Mutations in a minibinder designed against a LysR substrate-binding domain-containing protein

The starting design was an 80-residue minibinder that rested its first and third helices against a LysR substrate-binding domain-containing protein from Phyllobacteriaceae. All structures and effects described here were computed, not measured.

Target sequence, possibly one domain of the protein: MLVVSVPFSLAELWLAPKLAKLLEFFPHIAFDIRVEDDPIDLARQNIDLRISYGEYHYPALKVVPLMHDAVLPMCAPTFWQTHGNDAFNLADIHESQFIHTNWGPHYVSHPTWADWFSQIGSSRRVDPSQGRRVGLSSLAVSSARLGLGIALGQKTVALGDLEAGRLISLSSVSVPLGHPYCAFIPRSKSEREDIKQLVDLLSDSPGL

Starting design: KSPYVRAFTELIKLVADGSPEARRRAVALAKRIVRYAVRHEGDDGDSASIKNQREIVSNLASYYLRYHGVDVDELIRRAR

On binder helix 1, Phe8 lay against target Trp80, Phe88 and Ile168, and Ile12 met target Pro77 and Gln81. Helix 3 ran along two target loops, placing Ile56 and Val57 on target Phe88 and Leu60 on target Ile168. Further along, binder Tyr63 and Tyr67 reached the target helix bearing Leu162 and Glu163. Each mutant was made from, and compared with, the best design so far, termed the reference.

With serine in place of Lys1, predicted binding was reduced. The lysine had formed a salt bridge with target Asp86, and the mutant could not be placed reliably on the target. The charge pair may have helped anchor the starting design, which remained the reference.

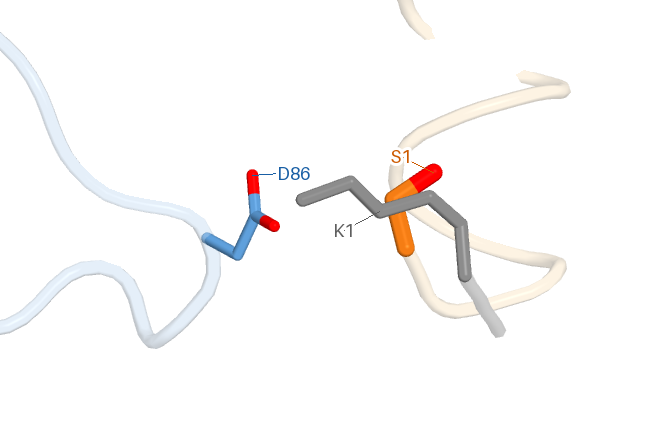
Serine (orange) in place of Lys1 (gray), laid onto the earlier design's pose, with target Asp86 in blue. Each close-up shows one of several predicted models, with close polar atoms joined by dashes; the discussion ignores those that don't recur across predictions.

With alanine in place of Ile12 and tyrosine in place of Leu60, the binder was expected to bind far better. Ala12 gave up steady contact with target Pro77 and Gln81, while Tyr60 kept the leucine's contact with target Ile168 and extended to Gly165. Binder Phe8 gained target Pro77, and Lys1 lost its salt bridge. The larger ring may have covered the surface more fully, although this mutant did not separate the two mutations. Both were carried into the new reference.

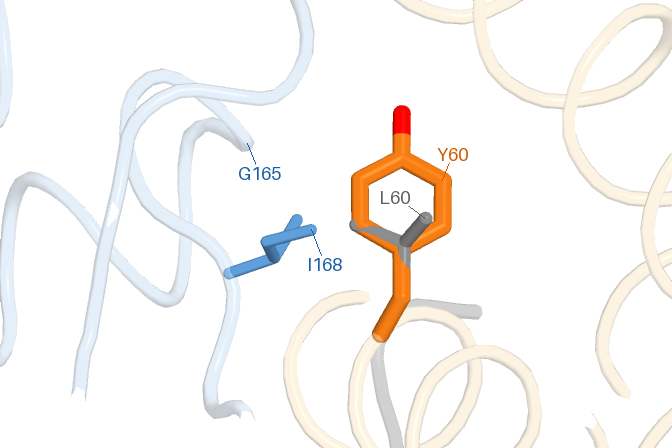
Tyrosine in place of Leu60, with target Gly165 and Ile168.

In the mutant with valine in place of Ile56, modelled binding was weaker than in the reference. Both side chains touched target Trp80 and Leu170, but binder Asn52 lost its hydrogen bond to the backbone of target Phe88. Valine, one carbon smaller, probably filled this hydrophobic site less snugly. Ile56 was retained.

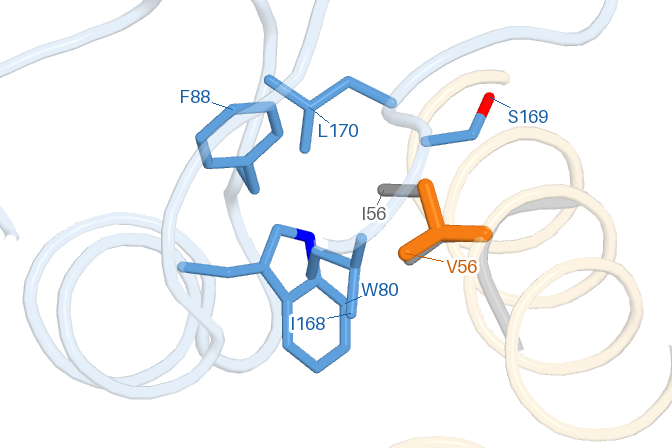
Valine in place of Ile56, with target Trp80, Phe88, Ile168 and Leu170.

The prediction for glutamate in place of Gln53 fell below the reference. The glutamine had donated a hydrogen bond to the backbone of target Asp86, whereas glutamate only grazed target Trp80 and Asn85. A negative charge near that aspartate was plausibly unfavorable, and the mutation was dropped.

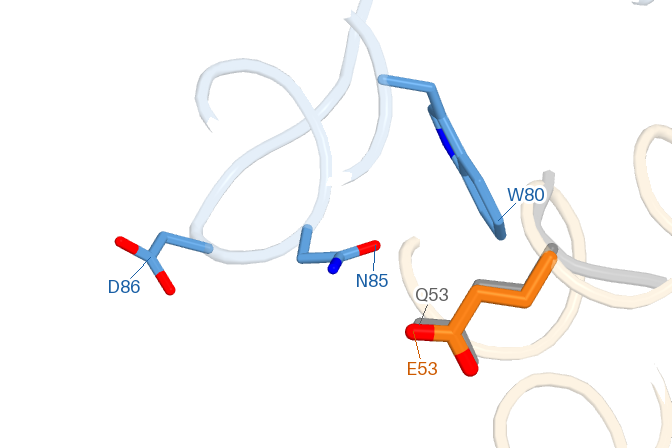
Glutamate in place of Gln53, with target Trp80, Asn85 and Asp86.

With phenylalanine in place of Tyr64, computed binding was roughly maintained. Either ring only brushed target Glu163, suggesting that the hydroxyl contributed little at this edge of the interface. The reference kept its tyrosine.

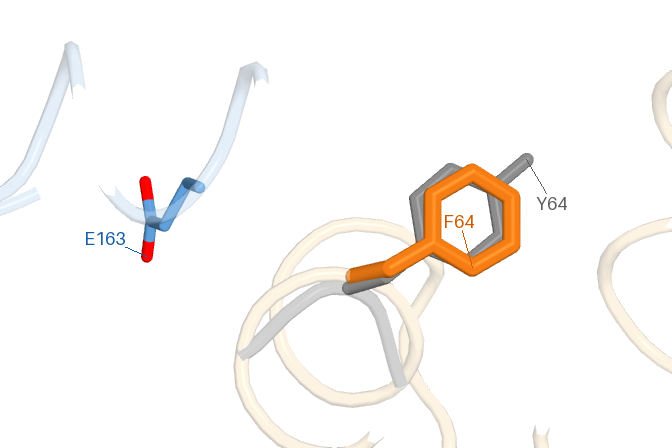
Phenylalanine in place of Tyr64, with target Glu163.

With histidine in place of Tyr63, the binder was predicted to bind far worse. The tyrosine had rested on target Leu159 and Leu162, and histidine reached only the latter. Its smaller, more polar ring was probably a poor match for these leucines, and it was not adopted.

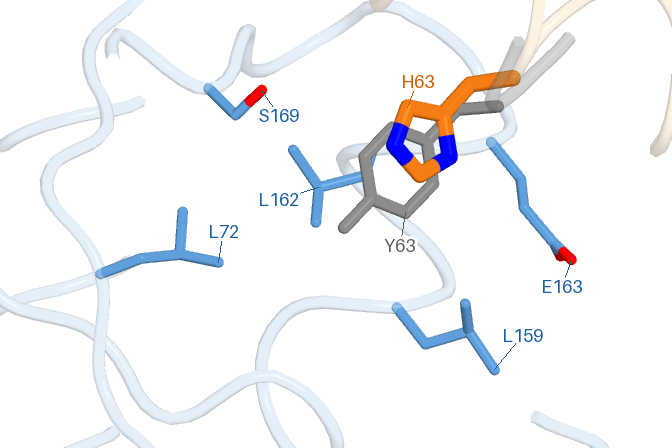
Histidine in place of Tyr63, with target Leu159, Leu162 and Glu163.

In the mutant with leucine in place of Glu55, the modelled interaction was weaker. Glutamate had hydrogen-bonded to both the backbone and the side chain of target Ser172. Leucine lay against target Ser171 and Ser172 but could form neither bond, and binder Asn59 also lost its hydrogen bond to target Ser172. Leucine's packing apparently did not repay these losses, so Glu55 stayed.

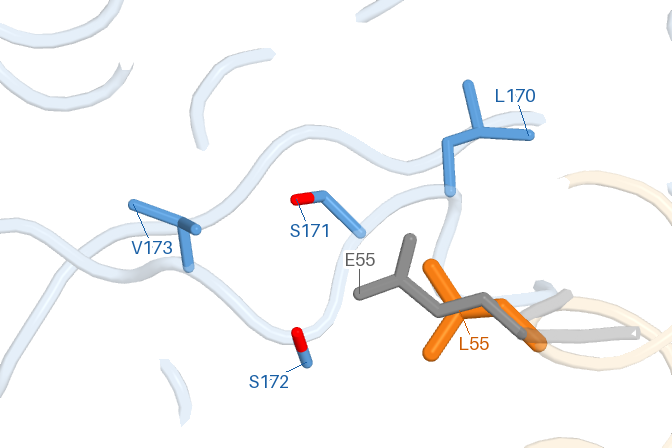
Leucine in place of Glu55, with target Ser171 and Ser172.

The prediction for tryptophan in place of Ile56 put it far below the reference. Isoleucine had fitted against target Trp80 and Leu170, but no dependable binding arrangement emerged for the mutant. The indole was probably too bulky for this site, and the reference was unchanged.

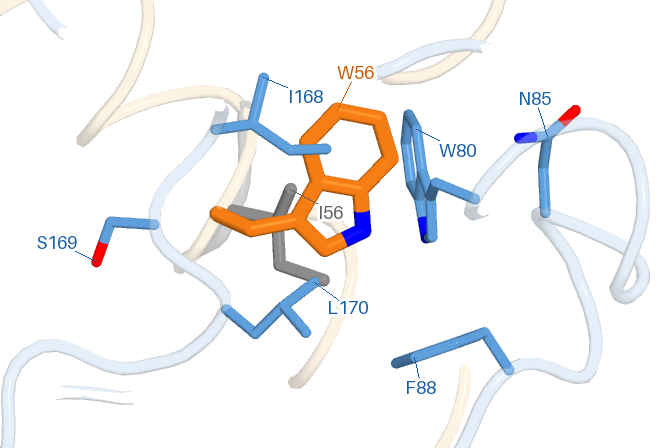
Tryptophan in place of Ile56, laid onto the earlier design's pose, with target Trp80, Phe88 and Leu170.

With glutamine in place of Glu55 and leucine in place of Tyr60, predicted binding was greatly reduced. Gln55 kept a hydrogen bond to the side chain of target Ser172 but not to its backbone, and Leu60 touched target Ile168 without reaching Gly165. The binder shifted, and its Ile56 and Val57 left target Trp80. Either mutation could have contributed, and neither was kept.

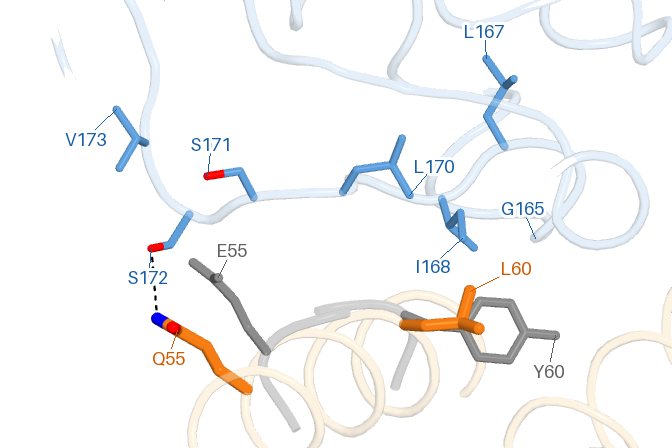
Glutamine in place of Glu55 and leucine in place of Tyr60, with target Gly165, Ile168 and Ser172.

With phenylalanine in place of Tyr63 and glutamate in place of Tyr64, the binder was expected to bind far worse. Tyr63 had covered target Leu159 and Leu162, and Tyr64 had skimmed target Glu163. Repulsion between the two glutamates was conceivable, but the mutant's placement was too uncertain for contacts to explain the result. The pair was discarded.

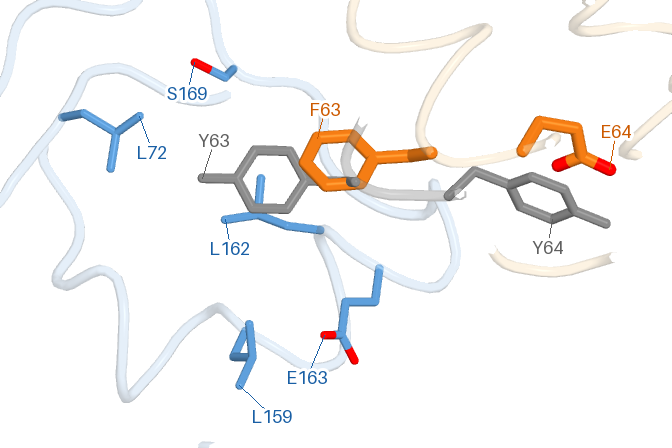
Phenylalanine in place of Tyr63 and glutamate in place of Tyr64, with target Leu159, Leu162 and Glu163.

In the mutant with phenylalanine in place of Val5 and tryptophan in place of Glu55, modelled binding was about as strong as in the reference. Position 5 moved from target Asn85 to Trp80, while Trp55 spread over target Ser169, Ser171 and Ser172 without the glutamate's hydrogen bonds. The binder's N-terminal backbone also gained hydrogen bonds to target Asp86. Gains and losses may have cancelled, and neither mutation was carried forward.

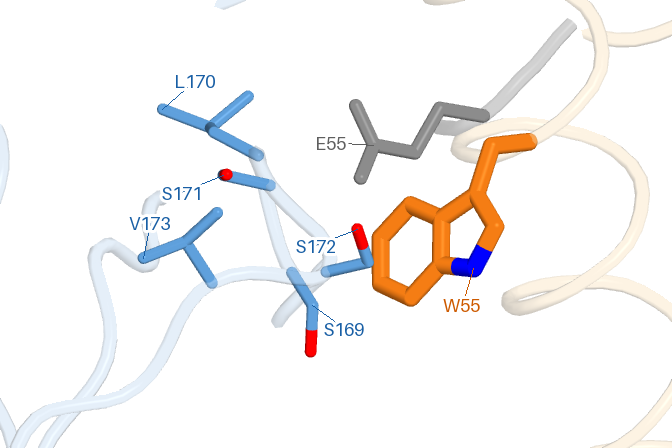
Tryptophan in place of Glu55, with target Ser169, Ser171 and Ser172.

The prediction for phenylalanine in place of Tyr63, now on its own, fell below the reference. The ring still met target Leu159 and Leu162, so the contacts did not explain the decline. The hydroxyl, the only difference between these residues, appeared to matter, and Tyr63 was retained.

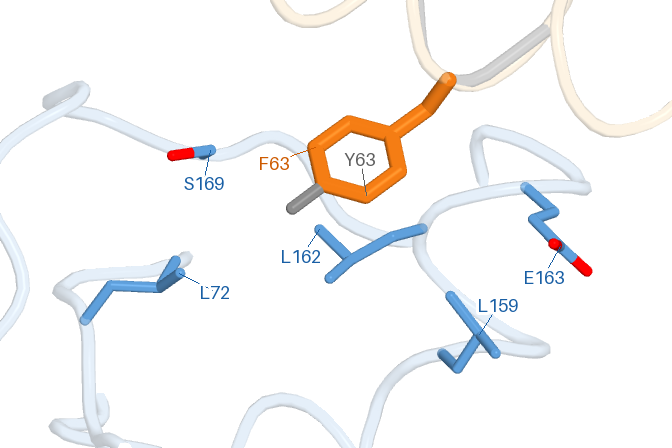
Phenylalanine in place of Tyr63, with target Leu159, Leu162 and Glu163.

With alanine in place of Gln53, predicted binding was enhanced. Alanine lost the hydrogen bond to the backbone of target Asp86 and made only slight contact there. However, binder Ser2 gained hydrogen bonds to that aspartate, and binder Val5 reached target Trp80. A small, neutral side chain may have let the nearby N-terminus settle, and the lost bond alone now seemed an unlikely explanation for the earlier glutamate result. This mutant became the reference.

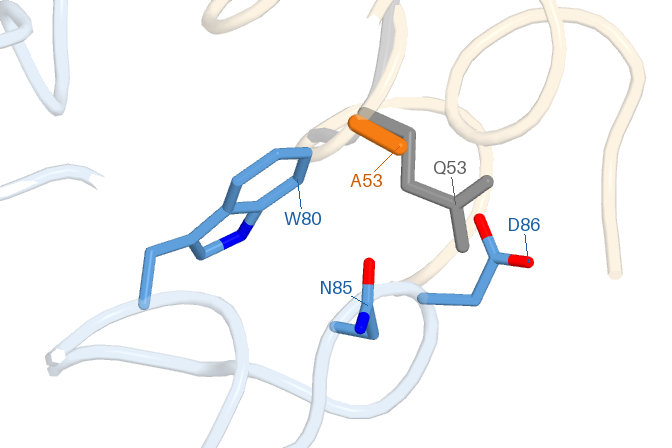
Alanine in place of Gln53, with target Trp80, Asn85 and Asp86.

With serine in place of Lys1 in this background, the binder was expected to bind better. The lysine no longer formed a salt bridge, and either residue only grazed target Asp86. The binder shifted, giving up the Ser2 hydrogen bonds while bringing Phe8 onto target Phe88 and Ile168, and Ala12 onto target Pro77. Having no salt bridge to lose may explain why the mutation fared differently than in the starting design. Ser1 joined the reference.

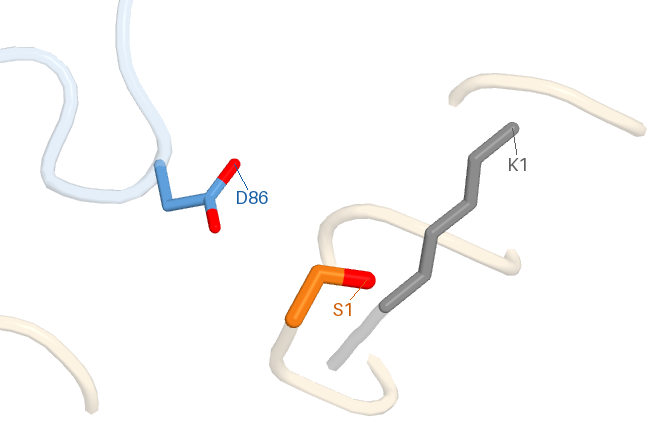
Serine in place of Lys1, with target Asp86.

In the mutant with leucine in place of Tyr63, the computed interaction was far weaker. Tyrosine had by now settled against target Leu162 and Glu163, which leucine scarcely reached. Hydrophobicity alone seemed insufficient without the length and flat face of the ring, and Tyr63 stayed.

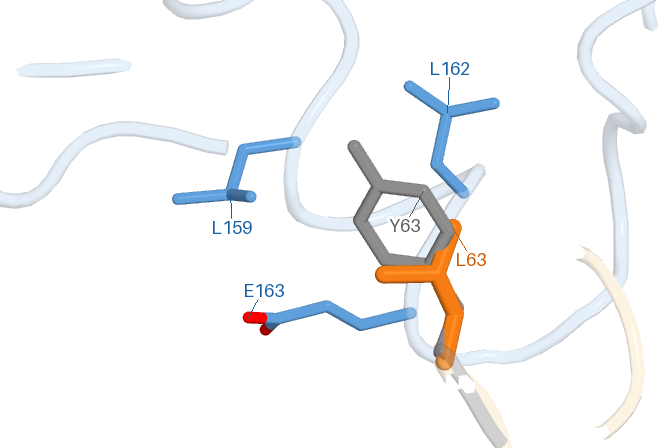
Leucine in place of Tyr63, with target Leu159, Leu162 and Glu163.

The prediction for leucine in place of Tyr60 alone put it far below the reference. The tyrosine had contacted target Pro77, Gly165 and Ile168 and hydrogen-bonded to the Gly165 backbone, and without it the binder had no well-defined position. This reversion isolated the importance of Tyr60 in this background, probably for both its reach and its hydroxyl, and was not kept.

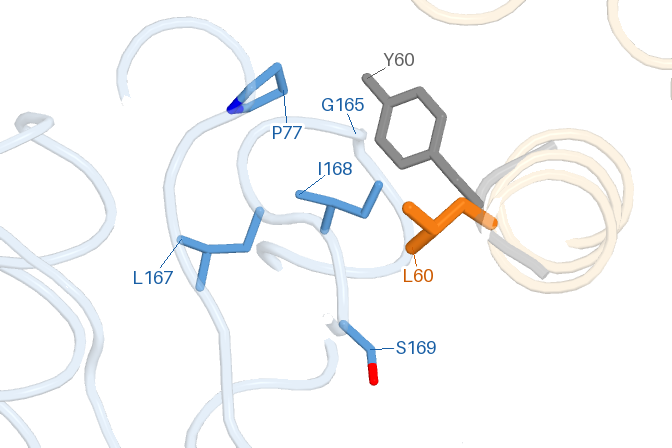
Leucine in place of Tyr60, laid onto the earlier design's pose, with target Pro77, Gly165 and Ile168.

With alanine in place of Ser1 and phenylalanine in place of Tyr60, predicted binding was greatly reduced. Position 1 remained in marginal contact with target Asp86. Phe60 still touched target Gly165 and Ile168 but lost Pro77 and the backbone hydrogen bond, and binder Phe8, Ala12 and Val15 also lost contacts. The missing hydroxyl was a likely cause, although position 1 had already proved influential and could not be excluded. Neither mutation was adopted.

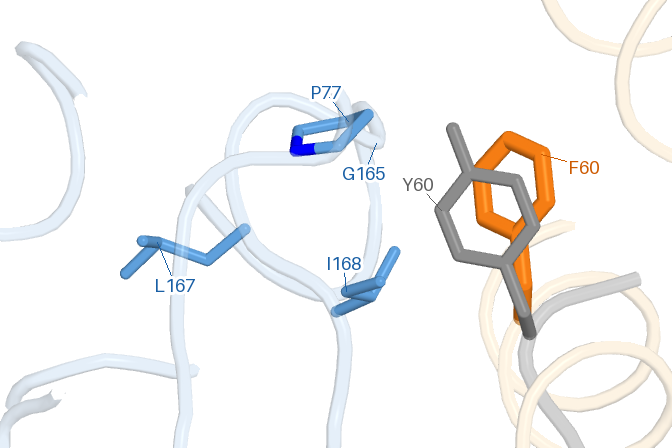
Phenylalanine in place of Tyr60, with target Pro77, Gly165 and Ile168.

The best design overall carried serine in place of Lys1, alanine in place of Ile12 and of Gln53, and tyrosine in place of Leu60. Its interface was modelled with confidence, and it was predicted to bind far better than the starting design.

Final design: SSPYVRAFTELAKLVADGSPEARRRAVALAKRIVRYAVRHEGDDGDSASIKNAREIVSNYASYYLRYHGVDVDELIRRAR

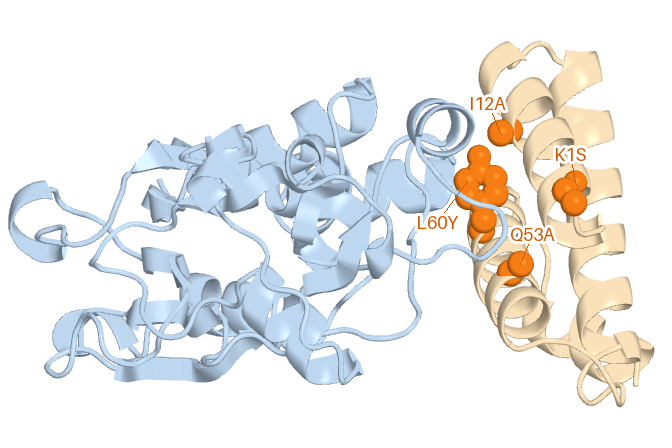
The final complex, with the target in pale blue, the binder in pale orange and the side chains that differ from the start as orange spheres.

For this target, the predictions favored a hydrophobic center in which binder Phe8, Ile56 and Val57 gathered on target Phe88, with the first two also covering Ile168. Isoleucine suited position 56, where valine appeared too small and tryptophan much too large. They also favored two binder tyrosines, Tyr60 to span target Pro77 and Ile168 and bond to the Gly165 backbone, and Tyr63 to lie on target Leu162 and Glu163. Hydrogen bonds from binder Asn52 to the backbone of target Ala87 and Phe88, and from binder Glu55 to target Ser172, flanked the center. Near target Asp86, the preferred binder residues were a small, neutral alanine at 53 and, in a background already lacking the salt bridge, serine at 1. The predictions argued against glutamate at 53, leucine at 55 or 60, and histidine, leucine or even phenylalanine at 63.